Nanobody mutations against a cyanobacterial DUF433 protein

The target was a DUF433 domain-containing protein from Cyanophyceae, possibly just one domain of it. Its site combined helical surface with a loop at the C-terminal end, and the binder was a nanobody. Every structure and change in binding described here was computed, and none was observed in an experiment.

Target sequence: MRVAQIVMDYLAYGWSVEEMCRQHPYLTYSEAHATMGYYFDHQEEIDQEIKQEWEQVQESIKESVPSPFYSRMKAKGLL

Starting nanobody: QVQLVETGGGLVQAGGSLRLSCAASGRTSGIINMAWFRQAPGTEREFVALILGSVITNYADSVKGRFVISRDNDKNMAYLQMNSLKSEDTAIYYCGAGRPGSNVLLTTPEAYDYWGQGTQVTVSS

A model of the two together, with the target as the first chain:
Amino acid sequence: MRVAQIVMDYLAYGWSVEEMCRQHPYLTYSEAHATMGYYFDHQEEIDQEIKQEWEQVQESIKESVPSPFYSRMKAKGLL
Amino acid sequence: QVQLVETGGGLVQAGGSLRLSCAASGRTSGIINMAWFRQAPGTEREFVALILGSVITNYADSVKGRFVISRDNDKNMAYLQMNSLKSEDTAIYYCGAGRPGSNVLLTTPEAYDYWGQGTQVTVSS
């Protein structure tokens, strides 16, 4: 699981650390807190990763089976 | 409380360009999503473009390829670059801002808690 995906879930849904851990069973509370701290300290870098992953998701709409991440973003009207 | 102020509207010839700005002030921490909607006389407010965070965007089909939304998080500014303008783009353009809710579509007005007063864009032939 990538830092960018955790951050995108936060941006799209406003999930708490507790909800992040419930949605991602292998993510610990410590890792979730560290991820958000890292994001706010490195926003420009992580935003560029998010942009790149987002562009790939939009390109893959034509070519691949939708992921759970894709389905969540479509449900918010981002796709 | 958050206040939004749109600027950059005006009269432009078809084929021209305009850049709208939306300045957010007040208690702006935690604003996650910003968007542009528009309303022509006799119509409902129509989705134009949205930006979630600073890099995730989506557009109405009628403006794709012509309009670009962007955002400067440090200044709480959102921008709408409008190119290749058509007479059909004539409307009052509104900036909306809010926080994501669990099941609210970001392309609907209900996703946005705060609104500006609007700025008029008029495209002449």

Residues are numbered sequentially along each chain, without an antibody numbering scheme. At the start, the binder's CDR1 met the target's Leu11. CDR2 spanned target residues Met8, Leu11, Ala12, Asp47, Ile50, Lys51, Trp54, Gly77 and Leu78, while CDR3 reached Tyr13, Lys76 and Leu78. Each trial mutated the best design so far, the incumbent, and was compared with it.

Trial 1. The N58Q, P100L and S102D form of the binder was predicted to grip the target less tightly. The binder's Asn58 had hydrogen-bonded to the backbone of target Gly77 and rested on Leu78, its Pro100 had lain against Tyr13, and its Ser102 had grazed Lys76. The variant could not be placed reliably, so no single mutation could be blamed.

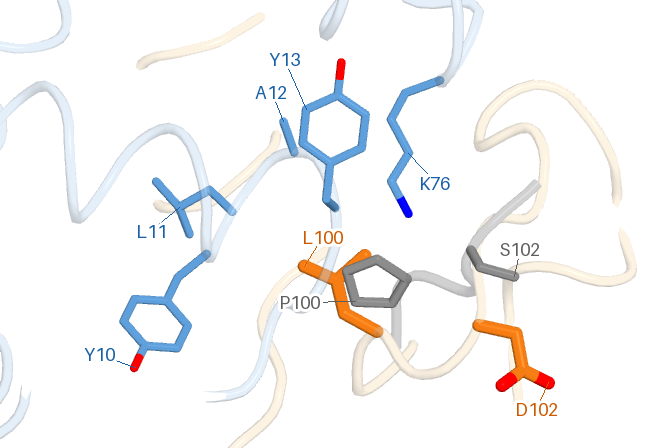
P100L and S102D near target Tyr13 and Lys76, with old side chains in gray, new ones in orange and target residues in blue. Here and below, any dashes link polar atoms that lie close in one sampled model; the text follows the consensus of the predictions, so the two can differ.

Trial 2. Introduced into CDR3, L105F left the predicted affinity about the same. Leucine had only brushed target Ala75, Lys76 and Gly77, whereas phenylalanine settled against the last two. The closer contact brought no clear benefit, and the incumbent stayed.

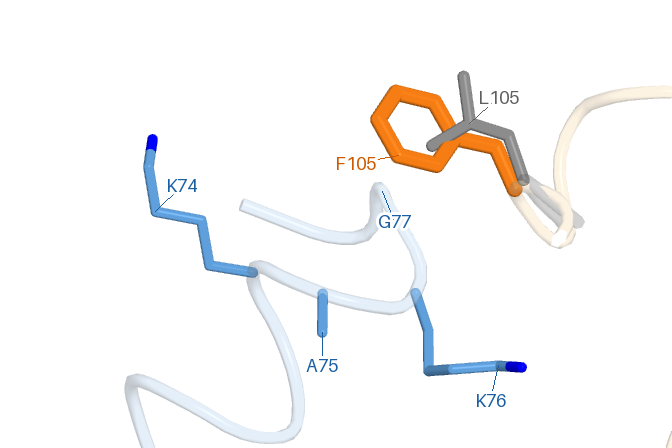
L105F beside target Ala75, Lys76 and Gly77.

Trial 3. With I32M in CDR1, predicted affinity improved over the incumbent. Isoleucine had leaned on target Leu11, and methionine reached Tyr10 instead. Elsewhere, the binder's Thr107 gained contact with Gly77 and its Val55 lost contact with Asp47. A longer, unbranched side chain may have fitted this hydrophobic surface more easily. The variant became the incumbent.

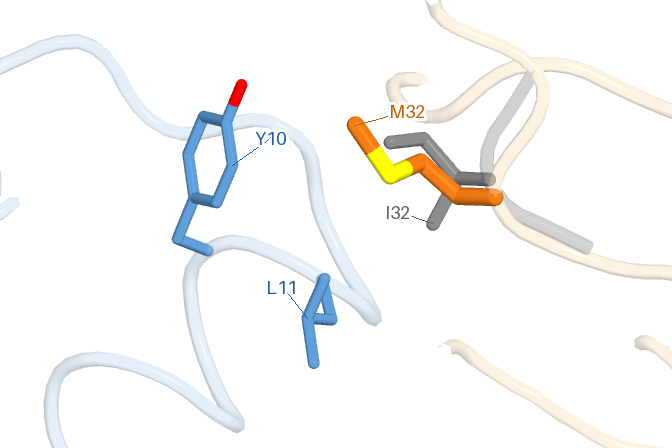
I32M with target Tyr10 and Leu11.

Trial 4. The computed verdict on S102G, in CDR3, was essentially unchanged binding. Serine and glycine both hydrogen-bonded to target Lys76 through their backbones, and the binder's Gly101 added another such bond. The serine side chain therefore seemed dispensable, but the mutation was not kept.

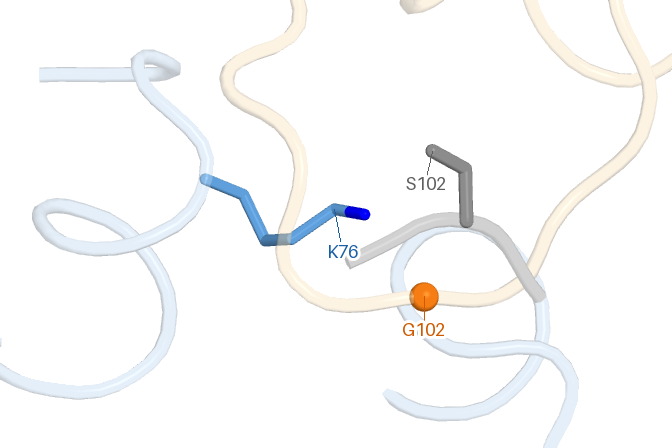
S102G with target Lys76.

Trial 5. The N58I variant's predicted affinity decreased sharply. In CDR2, asparagine had bonded to the backbone of target Gly77 while touching Leu78. Isoleucine has no polar side-chain group to make that bond, a plausible cause, although the model found no dependable pose in which to check it.

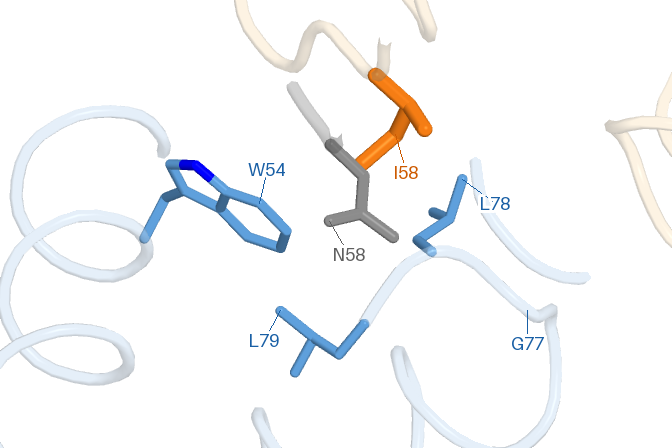
N58I among target Trp54, Gly77, Leu78 and Leu79.

Trial 6. The form carrying S102A, V104A and L106F, all in CDR3, was predicted to grip more tightly. The binder's Ala102 kept its backbone bond to target Lys76, while Ala104 lost the one valine had made and barely reached that residue. Phe106 preserved leucine's backbone bond with Lys76 and its packing on Lys76 and Leu78, and also reached Ala12. The binder's Leu50 now met Leu78, and its Pro100 met Tyr10. The larger ring may have filled the space better, but the gain belonged to the three mutations together, and all were carried forward.

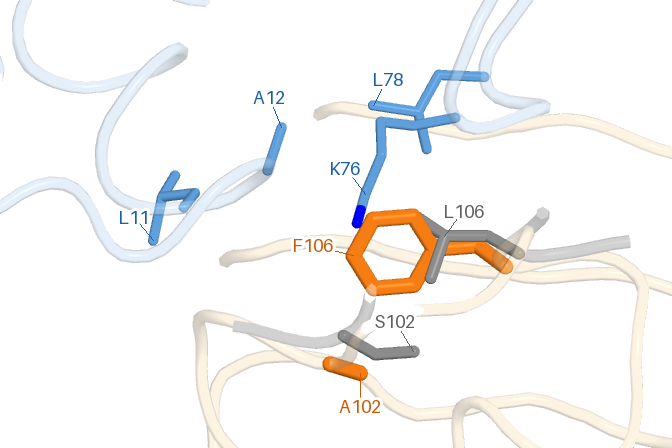
L106F and S102A with target Leu11, Ala12, Lys76 and Leu78.

Trial 7. Introduced together, L52Y, S54L and F106L gave a badly compromised predicted affinity. The binder's Leu52 had nestled against target Leu11, Ala12 and Leu78, its Ser54 had hydrogen-bonded to Asp47, and its Phe106 had bridged Ala12, Lys76 and Leu78. No trustworthy pose emerged. Crowding by tyrosine, loss of the serine hydroxyl and removal of the phenyl ring were all possible causes.

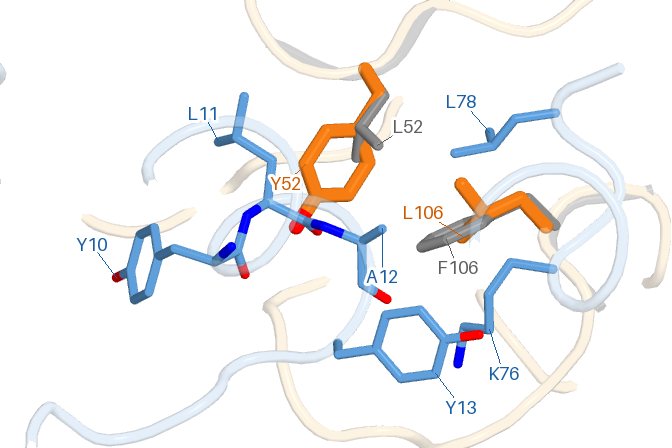
F106L and L52Y laid onto the earlier design's pose, near target Leu11, Ala12, Lys76 and Leu78.

Trial 8. With L52V alone, predicted affinity fell far below the incumbent's. This CDR2 leucine had joined target Leu11 and Ala12 to Leu78, which lies far from them in sequence. Valine is also hydrophobic but is shorter and branches nearer the backbone, so it may have failed to span them. Its placement remained uncertain.

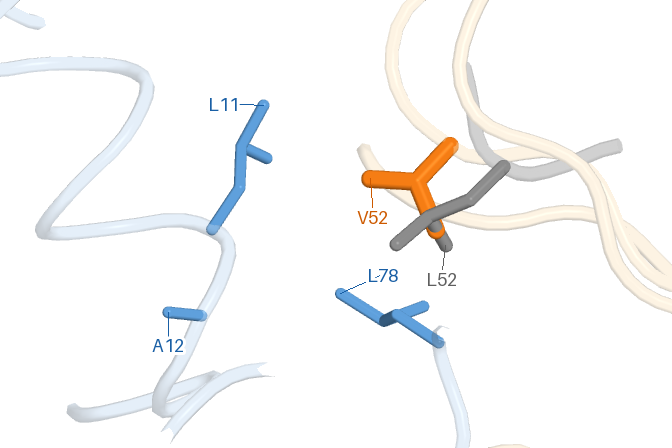
L52V with target Leu11, Ala12 and Leu78.

Trial 9. The computed verdict on A102F was greatly reduced binding. Phenylalanine retained alanine's backbone bond to target Lys76 and added no contact, so the contacts did not explain the loss. Since serine, glycine and alanine had all been tolerated, the CDR3 loop may have needed a small residue here.

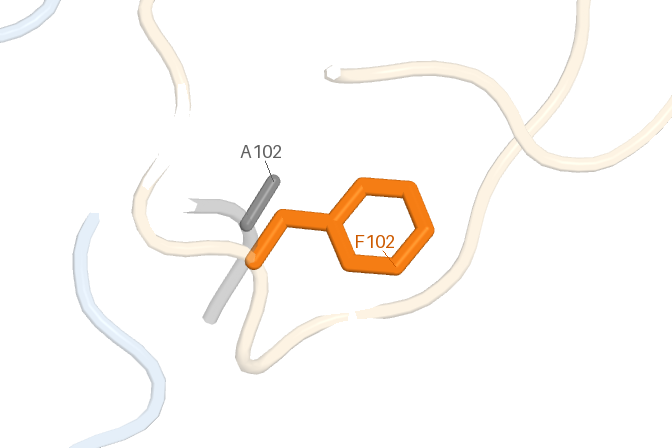
A102F, with no target residue close enough to be drawn.

Trial 10. The L50T variant's predicted affinity increased. At the base of CDR2, leucine had pressed on target Leu78, whereas threonine scarcely touched it. Less contact is no explanation by itself, though the smaller side chain may have left its neighbors more room. This variant became the incumbent.

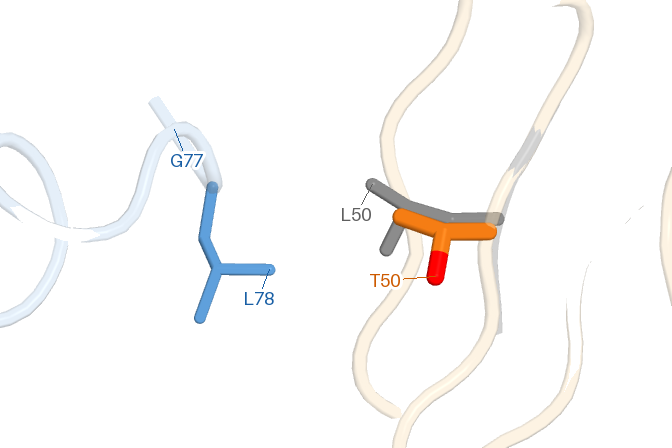
L50T near target Gly77 and Leu78.

Trial 11. The P100F form was predicted to grip far less tightly. In CDR3, proline had rested on target Tyr10, and the phenylalanine variant had no reliable pose. Proline is compact and restricts the backbone, so a bulky replacement may have disturbed the loop's shape.

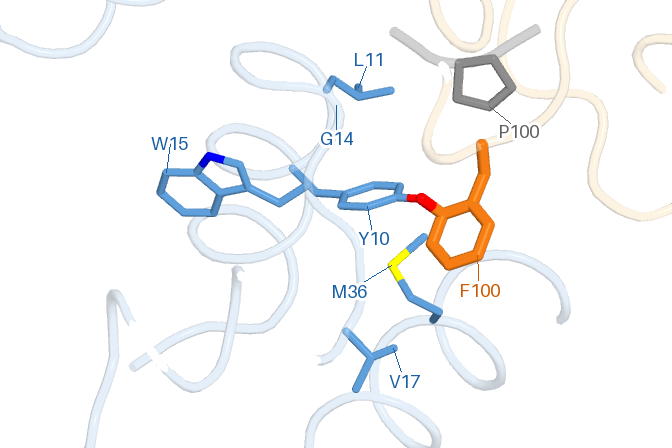
P100F near target Tyr10, Leu11, Gly14 and Trp15.

Trial 12. Introduced together, S54G, I56Y and A102M severely compromised the predicted affinity. The binder's Ser54 was by now only skimming target Asp47, but its Ile56 sat among Met8, Ile50, Trp54 and Leu78, and its Ala102 bonded to Lys76 through the backbone. The model could not settle on a pose. Tyrosine might have overfilled that hydrophobic patch, or methionine might have been too large, but the effects could not be separated.

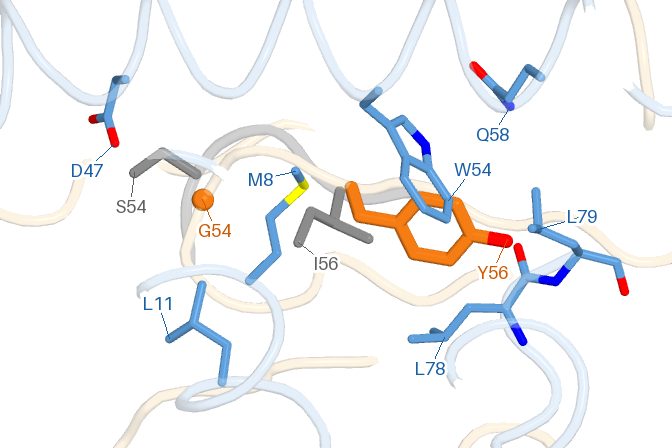
I56Y and S54G laid onto the earlier design's pose, near target Met8, Asp47, Trp54 and Leu78.

Trial 13. With P100L alone, predicted affinity diminished. Leucine kept proline's contact with target Tyr10 and added Leu11 and Gly14, while the binder's Thr57 gained a backbone bond to Trp54. However, the binder's Met32 lost the packing it had by then acquired on Leu11, Tyr39 and Phe40. A local gain apparently came at CDR1's expense.

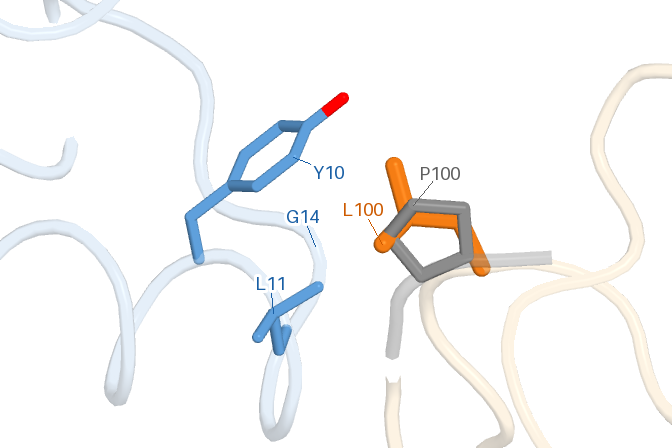
P100L with target Tyr10, Leu11 and Gly14.

Trial 14. The computed verdict on F106R was much weaker binding. Phenylalanine had lain against target Ala12, Lys76 and Leu78, with a backbone bond to Lys76. Arginine would put a positive charge into largely nonpolar surroundings beside a lysine, probably a poor match, though no credible pose was available to confirm it.

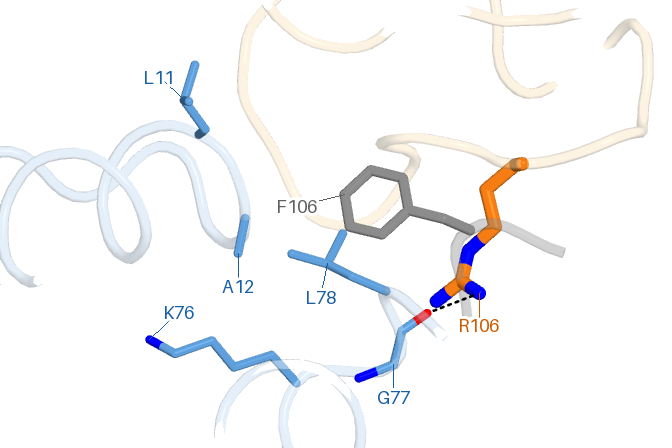
F106R among target Leu11, Ala12, Lys76 and Leu78.

Trial 15. The P100Q variant's predicted affinity decreased steeply. Where proline had simply packed on target Tyr10, glutamine hydrogen-bonded to that residue, including its backbone, and touched Gly14 too. The binder's Ser54 also regained its bond to Asp47. Yet Met32 again came away from target Leu11, Tyr39 and Phe40, suggesting that new hydrogen bonds could not repay the packing that proline had allowed.

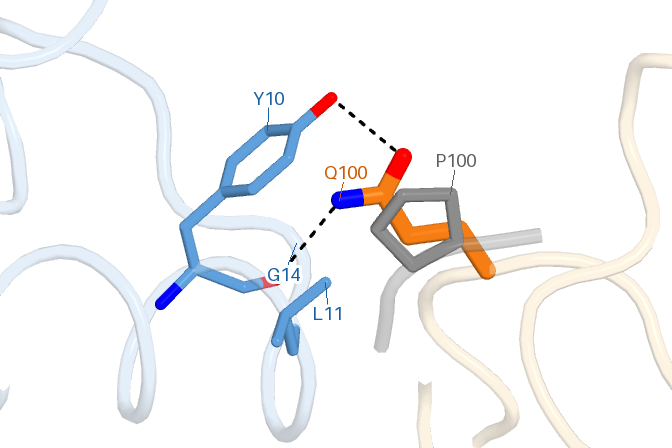
P100Q with target Tyr10, Leu11 and Gly14.

Trial 16. The A102L form was predicted to grip less tightly. The backbone bond to target Lys76 survived, the binder's Ala104 gained another, and its Pro100 reached Leu11. These contacts did not account for the decline, but it fitted the idea that position 102 disfavored bulk.

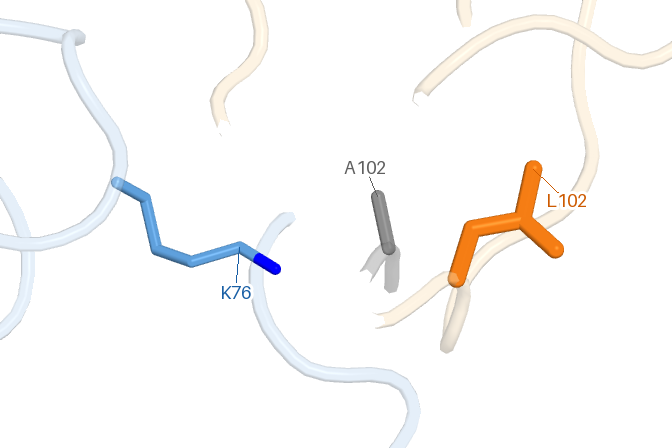
A102L with target Lys76.

Trial 17. Introduced together, L52I, G101R and L105A compromised the predicted affinity. The binder's Ile52 held target Leu11 and Leu78 but lost Ala12, while Ala105 still touched Lys76. Arg101 exchanged glycine's backbone bond with Leu11 for one to Lys76. The binder's Asn33 also lost its bond to the Leu11 backbone, and Ala102 switched its backbone bond from Lys76 to Tyr13. New contacts from the binder's Ser54 to Asp47 and Pro100 to Leu11 did not compensate. The loosened hold around Leu11 and Ala12 may have mattered, though no mutation was isolated.

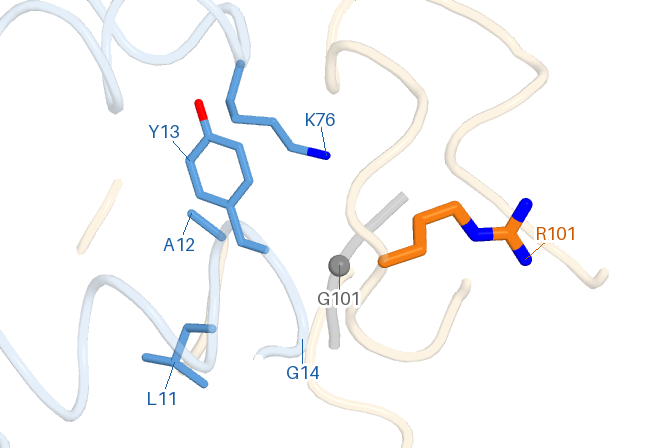
G101R near target Leu11, Tyr13 and Lys76.

Trial 18. With F106A, predicted affinity dropped far below the incumbent's, and the pose became uncertain. Alanine could in principle keep the backbone bond with target Lys76, but its methyl group could hardly replace a ring spanning Ala12, Lys76 and Leu78. Together with the arginine result, this suggested a need for hydrophobic bulk.

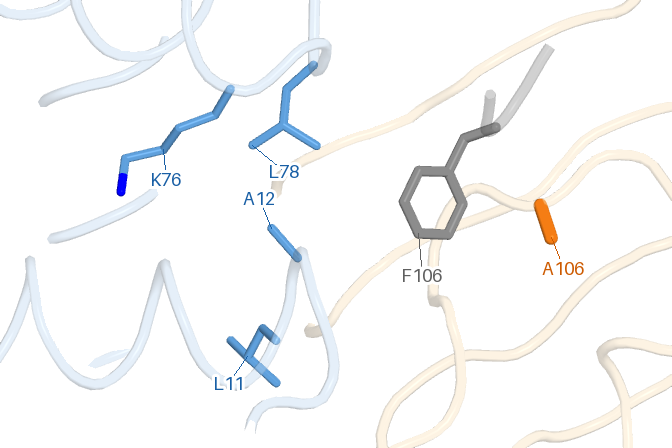
F106A with target Leu11, Ala12, Lys76 and Leu78.

The best design overall came from trial 10 and carried I32M, L50T, S102A, V104A and L106F. It was predicted to bind far better than the starting nanobody, with moderate confidence in the modelled interface.

Final nanobody: QVQLVETGGGLVQAGGSLRLSCAASGRTSGIMNMAWFRQAPGTEREFVATILGSVITNYADSVKGRFVISRDNDKNMAYLQMNSLKSEDTAIYYCGAGRPGANALFTTPEAYDYWGQGTQVTVSS

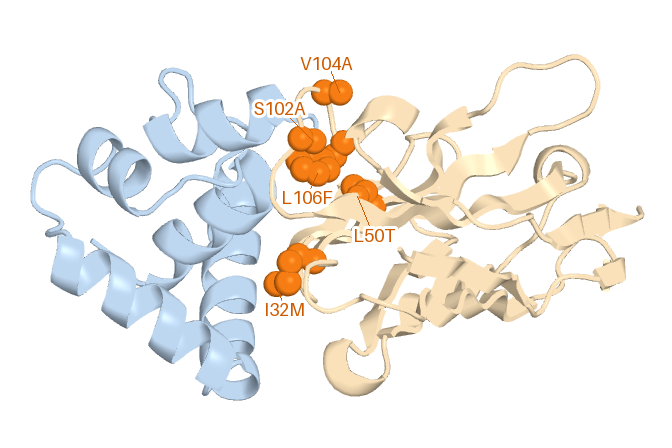
The whole final complex, with the target in pale blue, the binder in pale orange and side chains that differ from the start as orange spheres.

What the predictions favored against this target was well-fitted hydrophobic packing, pinned by hydrogen bonds to the backbone. The binder's Leu52 and Phe106 shared target Ala12 and Leu78, and its Met32 covered Leu11, Tyr39 and Phe40. Val55 and Ile56 lay along the helix bearing Ile50, although neither was tested alone. The polar anchors ran from the binder's Asn58 to Gly77, from Asn33 and Gly101 to Leu11, and from the backbones of Ala102 and Phe106 to Lys76.

The predictions also favored proline at binder position 100, a small residue at 102 and threonine over leucine at 50, while 105 accepted either leucine or phenylalanine. They argued against shortening Leu52, making position 58 nonpolar, putting bulk at 102, or giving 106 a tiny or positively charged side chain. They also warned against replacing Pro100 for extra local contacts, which came at the cost of Met32's packing.